Substitutions in a minibinder against a trigger factor C-terminal domain-containing protein

The binder covers a largely helical surface of a trigger factor C-terminal domain-containing protein from a Clostridia bacterium. Aromatic and methionine side chains lie there among acidic residues and exposed backbone. All structures, and all gains, losses and ties in binding, are computed rather than measured.

Target sequence: MTWEDYYDKCSDWAISTQVSKISQITDFGSSDQVWEIAQDYMDGKAASRLIRKAVAAGVHFTGEEIEEMLYYADMDSVNQAVKAAVLPLTEDQIFTFQGIIDDDILAEVARESGVNLDADEFERETDPQETPKERRKRHRKEFWTGAAETMMIDLFIDDFFGNRKDK

Starting binder, 81 residues: SKYLEDKKQVFLAIKELAFGARNTKGKIKDIKLAYGGKDSPEMNKAIKDAQDALLANNQSVISQLLDYAKKNDVDLKDFIQ

A model of the two together, with the target as the first chain:
Amino acid sequence: MTWEDYYDKCSDWAISTQVSKISQITDFGSSDQVWEIAQDYMDGKAASRLIRKAVAAGVHFTGEEIEEMLYYADMDSVNQAVKAAVLPLTEDQIFTFQGIIDDDILAEVARESGVNLDADEFERETDPQETPKERRKRHRKEFWTGAAETMMIDLFIDDFFGNRKDK
Amino acid sequence: SKYLEDKKQVFLAIKELAFGARNTKGKIKDIKLAYGGKDSPEMNKAIKDAQDALLANNQSVISQLLDYAKKNDVDLKDFIQ
């Protein structure tokens, strides 16, 4: 099955059919096409399988695409995508992945991106009027605000929970 | 390192819920295809049952996320309603 056929027809198939036909794909399109159908038309297991197959076939996802897939694909697939990412990754992307992506994979792509992982994320912030305790509290709040927005906007406001909120 | 451990635990909790939600979205798609997309009480009940199962299976994770948000001064009311 050509990539064009899979890409054009995937949205019409049941999830089990999407998954069973992944093995029939002979070549892949661009990373943005792969991520589009994984994000829009697949569940987490199907998306994970497609991403791994695409990476194995030589597709390189951008740092922005991988940031989006953190919550939508299994960690094995996300780690493989990071290992084969379009380089360089930005410093912000590297620090986003820190603690989440496997340490050895992140160390390699950080090195290849010219980013020093030995720097503490607190040391990147140079506000001399902020105490270490205040800095930790601010970072914790910023992380939680972003996580809550991801959960509420993408999961609860998205079509999945929209019908239940009306009821 | 404490921050990174907390970050990982919160990330894994959100990810588990996001996976459950996406799997339920896929199940709903399959239900709609099985009924030919015809709006019927039977199809609508099957969809509602899938949504109810997601909430029932993830009440503990949702409660943990709400507790973490409260401890970090995040008001989730703006995102639910």

The binder makes most of its contacts through its first helix, with others from the second helix and the closing loop. Each variant is built on, and compared with, the best design so far, called the template.

Variant 1. N23L replaces a first-helix asparagine that only grazes target D43, G44 and K45. Carrying N23L, the binder is probably much weaker than the template. The leucine finds no lasting partner, and the binder shifts, losing contacts with target A14, A148 and E149 while gaining others. This polar edge may suit a hydrocarbon side chain poorly.

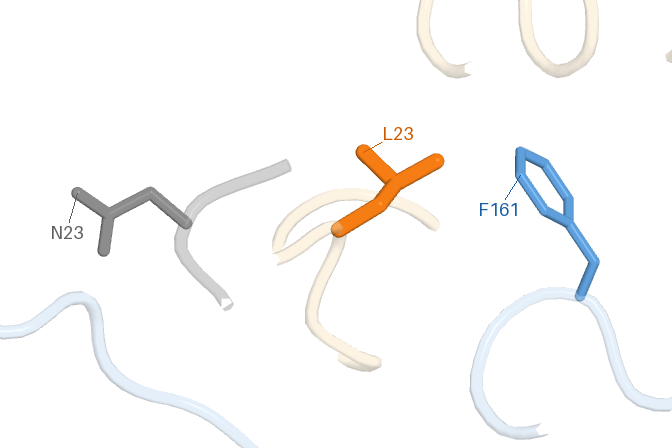
N23L near target F161, with the old binder laid onto the new pose; in close-ups the old side chain is gray, the new one orange and target residues blue. The close-ups each come from a single predicted structure, whose polar contacts are dashed; some don't hold up in repeat predictions, and the text doesn't count them.

Variant 2. K15F replaces a first-helix lysine that hydrogen-bonds to the backbone of target L70 and A73 and rests against D74 and M75. In terms of binding, K15F presumably makes the binder far inferior to the template. No reliable pose emerges, plausibly because phenylalanine cannot donate hydrogen bonds to those backbone carbonyls.

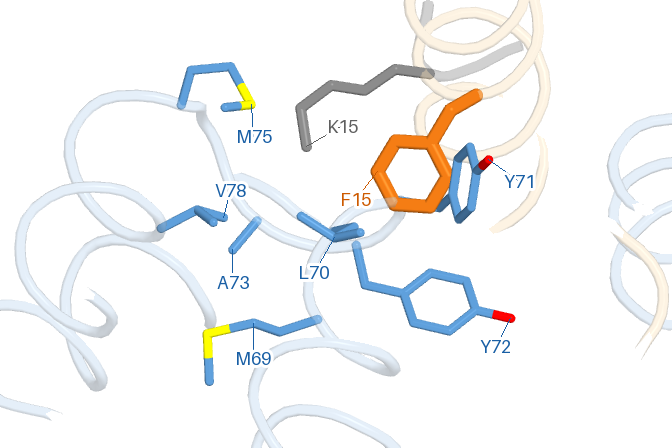
K15F laid onto the earlier pose, beside target L70, Y71, A73 and M75.

Variant 3. K77S changes a closing-loop lysine with no persistent target contact. With K77S introduced, predicted affinity rises, and this variant becomes the template. The serine has no steady partner either, but the pose moves: binder N23 meets target D43 and binder F79 meets target W144, while binder L65, Y68 and L76 lose contacts. The benefit appears indirect, and the contacts do not explain it.

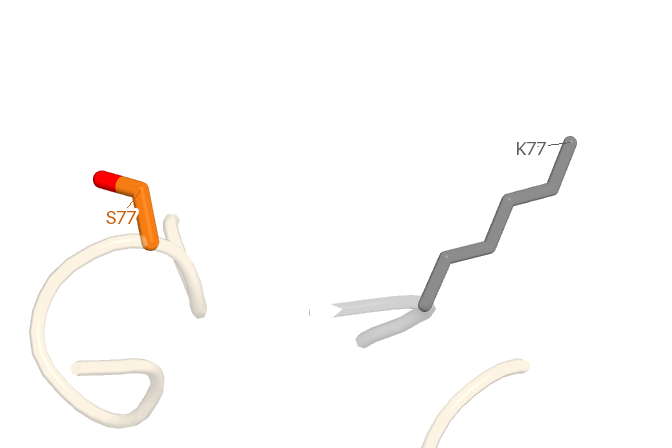
K77S, with the old binder laid onto the new pose and no target residue near enough to draw.

Variant 4. A18S/F19M/G26A alters the first helix. A18 brushes target Y71 and F156, F19 lies against G44, Y72, A73 and D74, and G26 skims I15. With these substitutions, the modelled association improves, and all three enter the template. In a shifted pose, binder S18 hydrogen-bonds to target D154 and the Y71 backbone, M19 keeps the phenylalanine's partners except D74, and A26 reaches target I15 and D43. Added polar bonds, closer packing and alanine's helical preference could all contribute.

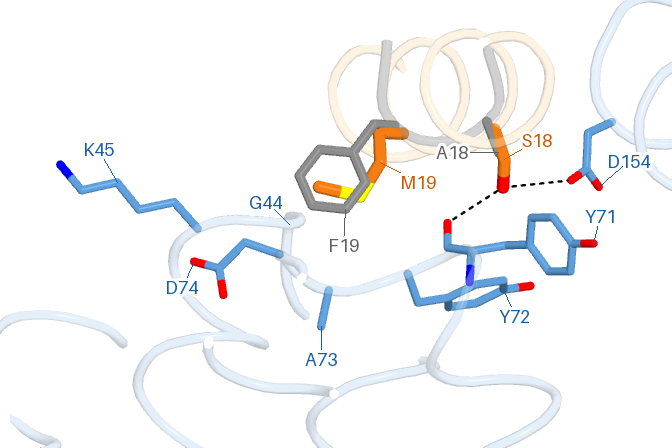
F19M and A18S among target G44, Y71, Y72, A73 and D154.

Variant 5. D6E/F11H/K29Y also changes the first helix. D6 has no regular partner, F11 nestles among target L70, Y71, M75 and I100, and K29 hydrogen-bonds to the backbone of target S11 and W13. As far as predicted binding goes, the combination is severely detrimental. The binder cannot be placed with confidence. A polar histidine in a hydrophobic pocket and the loss of the lysine's bonds are both plausible causes.

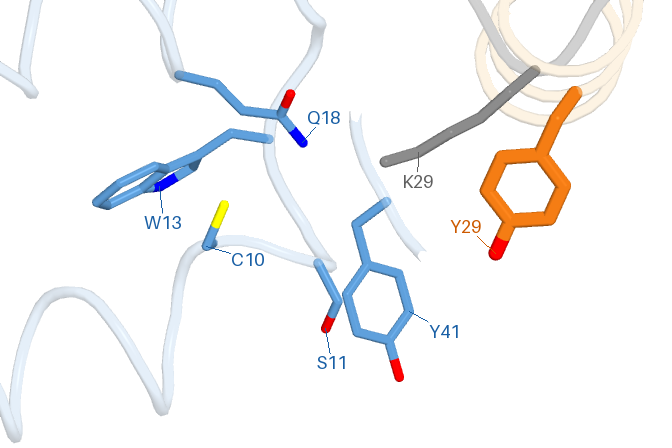
K29Y laid onto the earlier pose, near target S11, W13, Q18 and Y41.

Variant 6. L17M replaces a first-helix leucine resting on target M151. This variant is expected to engage the target about as strongly as the template, which stays. The methionine only brushes M151, suggesting that close packing here matters little.

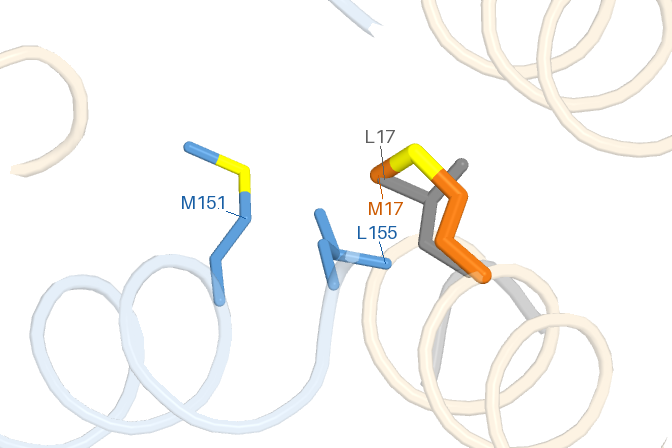
L17M beside target M151 and L155.

Variant 7. I14M replaces a first-helix isoleucine lying against target Y71, A147, T150 and M151. Carrying I14M, the binder probably binds no differently from the template, and the change is not kept. Only the M151 contact remains, so the site seems to tolerate another hydrophobic side chain of similar size.

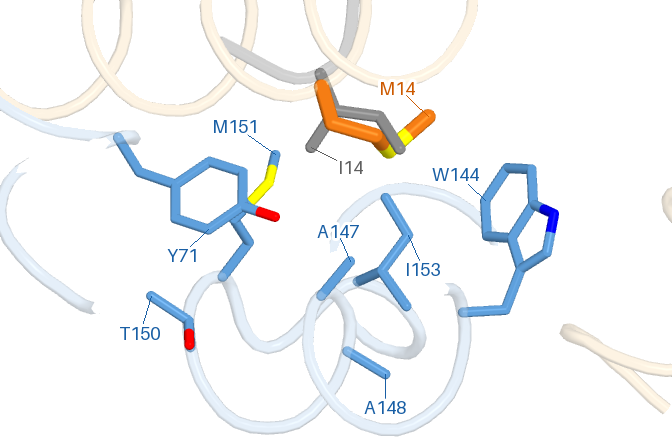
I14M among target Y71, A147, T150 and M151.

Variant 8. R22L/D30L/F79A spans the first helix and closing loop. R22 hydrogen-bonds to the backbone of target A38, Q39 and M42 and touches D43 and Y72. D30 lies against target A14 and I15, bonding to the I15 backbone, and F79 covers target W144 and A148. The combination presumably leaves the binder inferior to the template in binding. The pose shifts: binder L22 contacts target M42 and Y72, but L30 has no lasting partner and A79 scarcely reaches the target. Any of the three could be responsible.

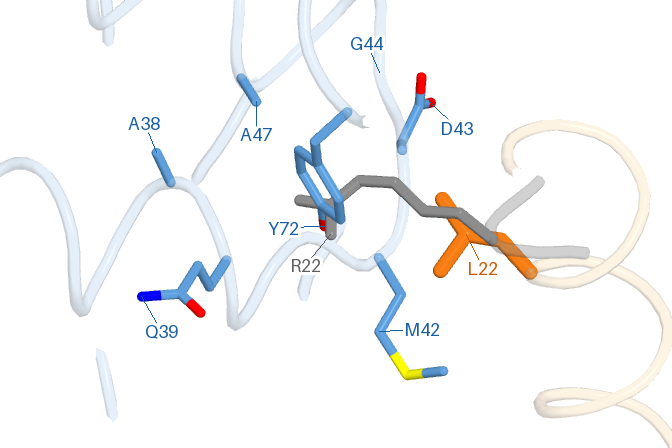
R22L near target A38, Q39, M42 and Y72.

Variant 9. R22M changes that same arginine alone, with its bonds to the backbone of target A38, Q39 and M42. With R22M introduced, computed affinity rises, giving a new template. The methionine lies against target D43, G44 and Y72, while binder S18 trades its bond to the target Y71 backbone for contact with Y72. The arginine's bonds are evidently dispensable, perhaps because a flexible nonpolar chain fits here without the cost of burying a charge. The losses at 30 or 79, or leucine's branched shape, might then explain variant 8.

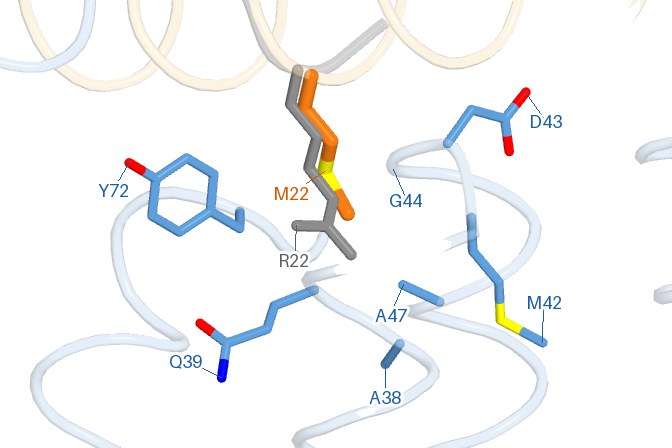
R22M near target M42, D43, G44 and Y72.

Variant 10. F11Q/K48Y/I80F changes the phenylalanine among target L70, Y71, M75 and I100, a second-helix lysine near the like-charged target R164, and a loop isoleucine grazing target M151. With these substitutions, the modelled association deteriorates. In a shifted pose, binder Y48 meets target R164 and F80 meets target W144, but Q11 retains only I100. Lost hydrophobic packing at 11 would fit both this result and variant 5, though neither isolates it.

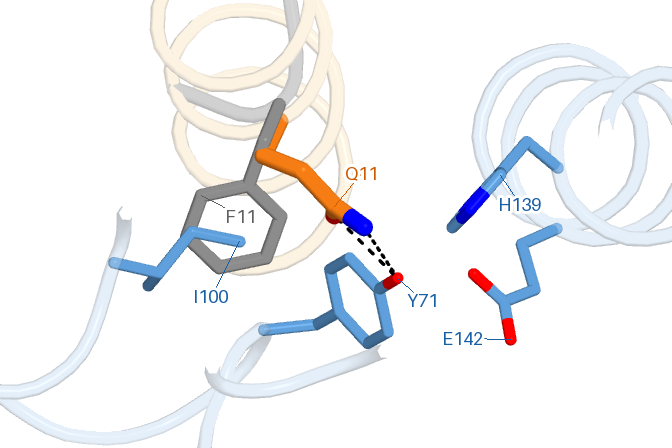
F11Q near target Y71 and I100, with the old binder laid onto the new pose.

Variant 11. Y3Q replaces a tyrosine at the start of the first helix that leans on target R140. As far as predicted binding goes, Y3Q is neutral, and the template stands. The binder shifts, so that Q3 touches target F122, binder I14 reaches target W144, and binder I62 and L65 reach target F156. These contacts may offset the one lost.

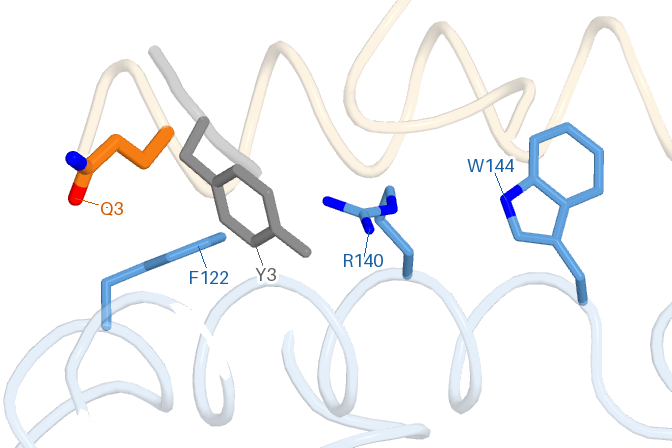
Y3Q with target F122, R140 and W144.

Variant 12. In S18A/L55E/F79Y, S18 touches target Y71 and Y72 and hydrogen-bonds to D154, L55 in the second helix has no steady partner, and F79 rests on target W144 and M151. The variant is predicted to engage the target about as strongly as the template and is set aside. Binder A18 keeps only target Y72, E55 forms a salt bridge with target R164, and Y79 contacts target K141 and W144. The salt bridge may balance the lost hydrogen bond, or neither may matter much.

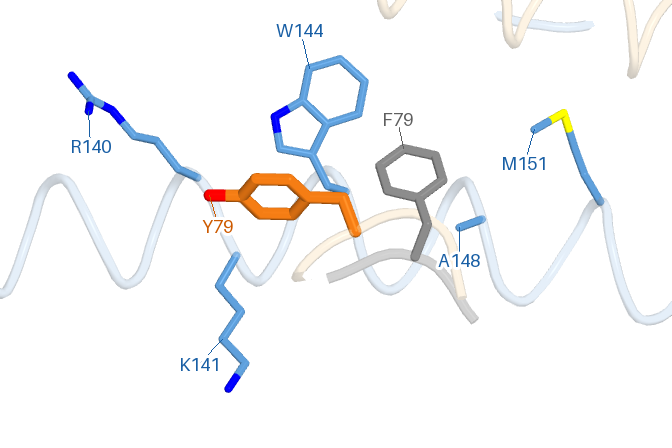
F79Y near target K141, W144 and M151.

Variant 13. K15L/A26M/F79L replaces the lysine bonded to the backbone of target L70 and A73, the alanine against target I15 and D43, and the phenylalanine on target W144 and M151. Carrying all three, the binder is probably far weaker than the template. No dependable pose is found. As with K15F, the lysine's hydrogen bonds become impossible, although crowding at 26 or the change at 79 may contribute.

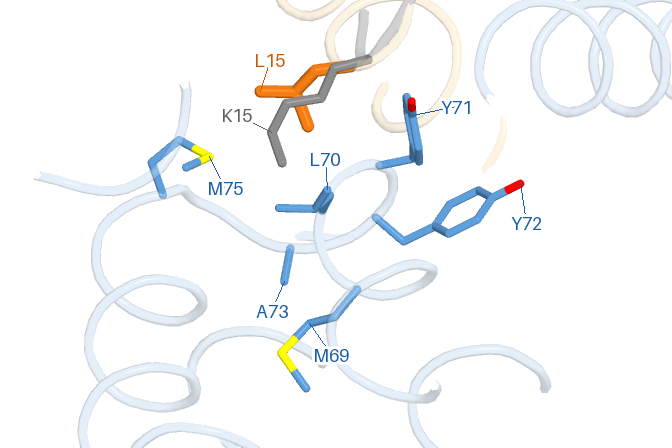
K15L laid onto the earlier pose, beside target L70, Y71, A73 and M75.

Variant 14. In K7N/I14V/D30M, first-helix K7 hydrogen-bonds to the backbone of target F95, T96 and Q98 and lies along I100 and F143. I14 contacts target Y71, A147, T150 and M151, and D30 bonds to the target I15 backbone. In terms of binding, the combination presumably makes the binder far inferior to the template. The pose shifts, and binder N7 merely skims target R140 and F143. V14 keeps target Y71 and A147, while M30 touches target A14 and I15 without the hydrogen bond. Asparagine is likely too short to replace the lysine, but its share of the loss is unknown.

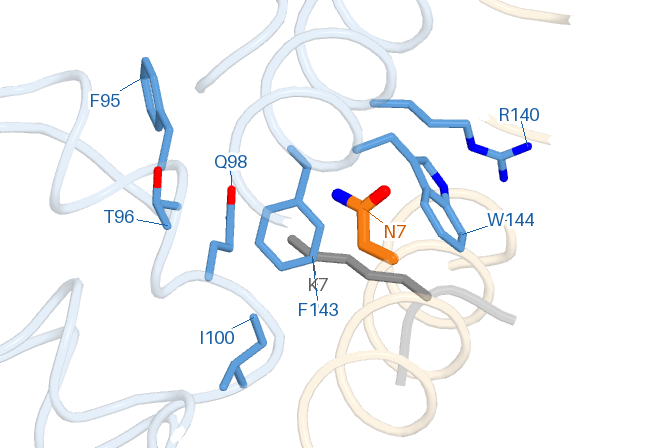
K7N near target F95, T96, Q98 and F143.

Variant 15. M19S replaces the methionine lying against target G44 and Y72. With M19S introduced, predicted affinity holds steady, and the template is unchanged. The serine hardly reaches target Y71 and Y72, while binder N58 gains a hydrogen bond to target D158. Bulk at 19 appears optional.

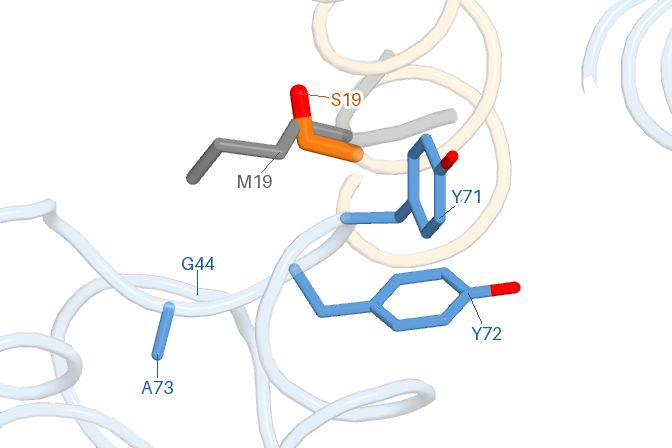
M19S beside target G44, Y71, Y72 and A73.

Variant 16. K48R replaces the second-helix lysine near target R164. With K48R, the modelled association seems to hold, and the lysine stays. The arginine makes no lasting contact, suggesting a peripheral position.

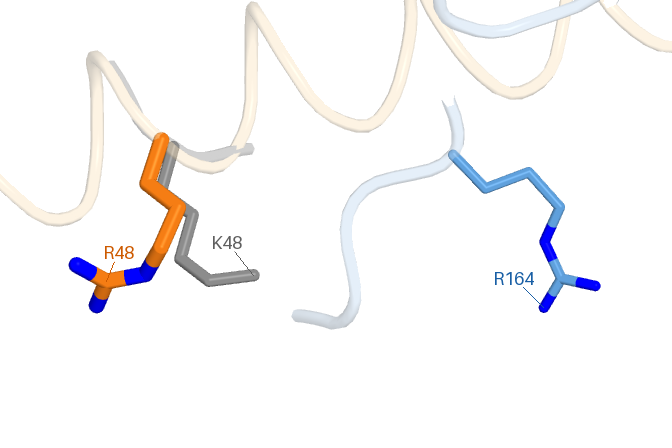
K48R and target R164.

The best design is variant 9, which carries A18S/F19M/R22M/G26A/K77S. It is predicted to bind far better than the starting binder, with a confidently modelled interface.

Final sequence: SKYLEDKKQVFLAIKELSMGAMNTKAKIKDIKLAYGGKDSPEMNKAIKDAQDALLANNQSVISQLLDYAKKNDVDLSDFIQ

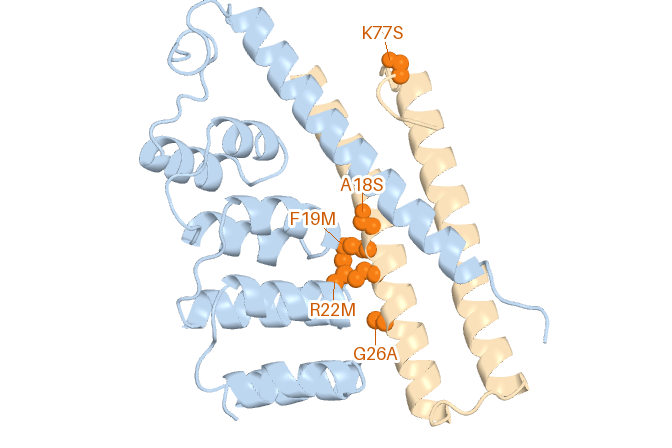
The final complex, with the target pale blue, the binder pale orange and side chains that differ from the start as orange spheres.

The predictions favor a first helix that pairs hydrophobic packing with hydrogen bonds to the target's backbone. Binder K15, reaching target L70 and A73, has the clearest support, since replacing it alone is very costly. Evidence from combined substitutions also favors keeping binder K7 toward target F95, T96 and Q98, binder K29 and D30 toward the target's S11 to I15 stretch, and binder F11 in the pocket of target L70, Y71, M75 and I100.

Methionine is preferred to arginine at binder position 22, against target Y72, and serine to lysine at 77, away from the interface. S18, M19 and A26 are favored as a group, while positions 3, 14, 17, 19 and 48 tolerate the single substitutions tried. The predictions argue against hydrophobic replacements at 15, leucine at 23 and, less certainly, polar residues at 11 or a short side chain at 7.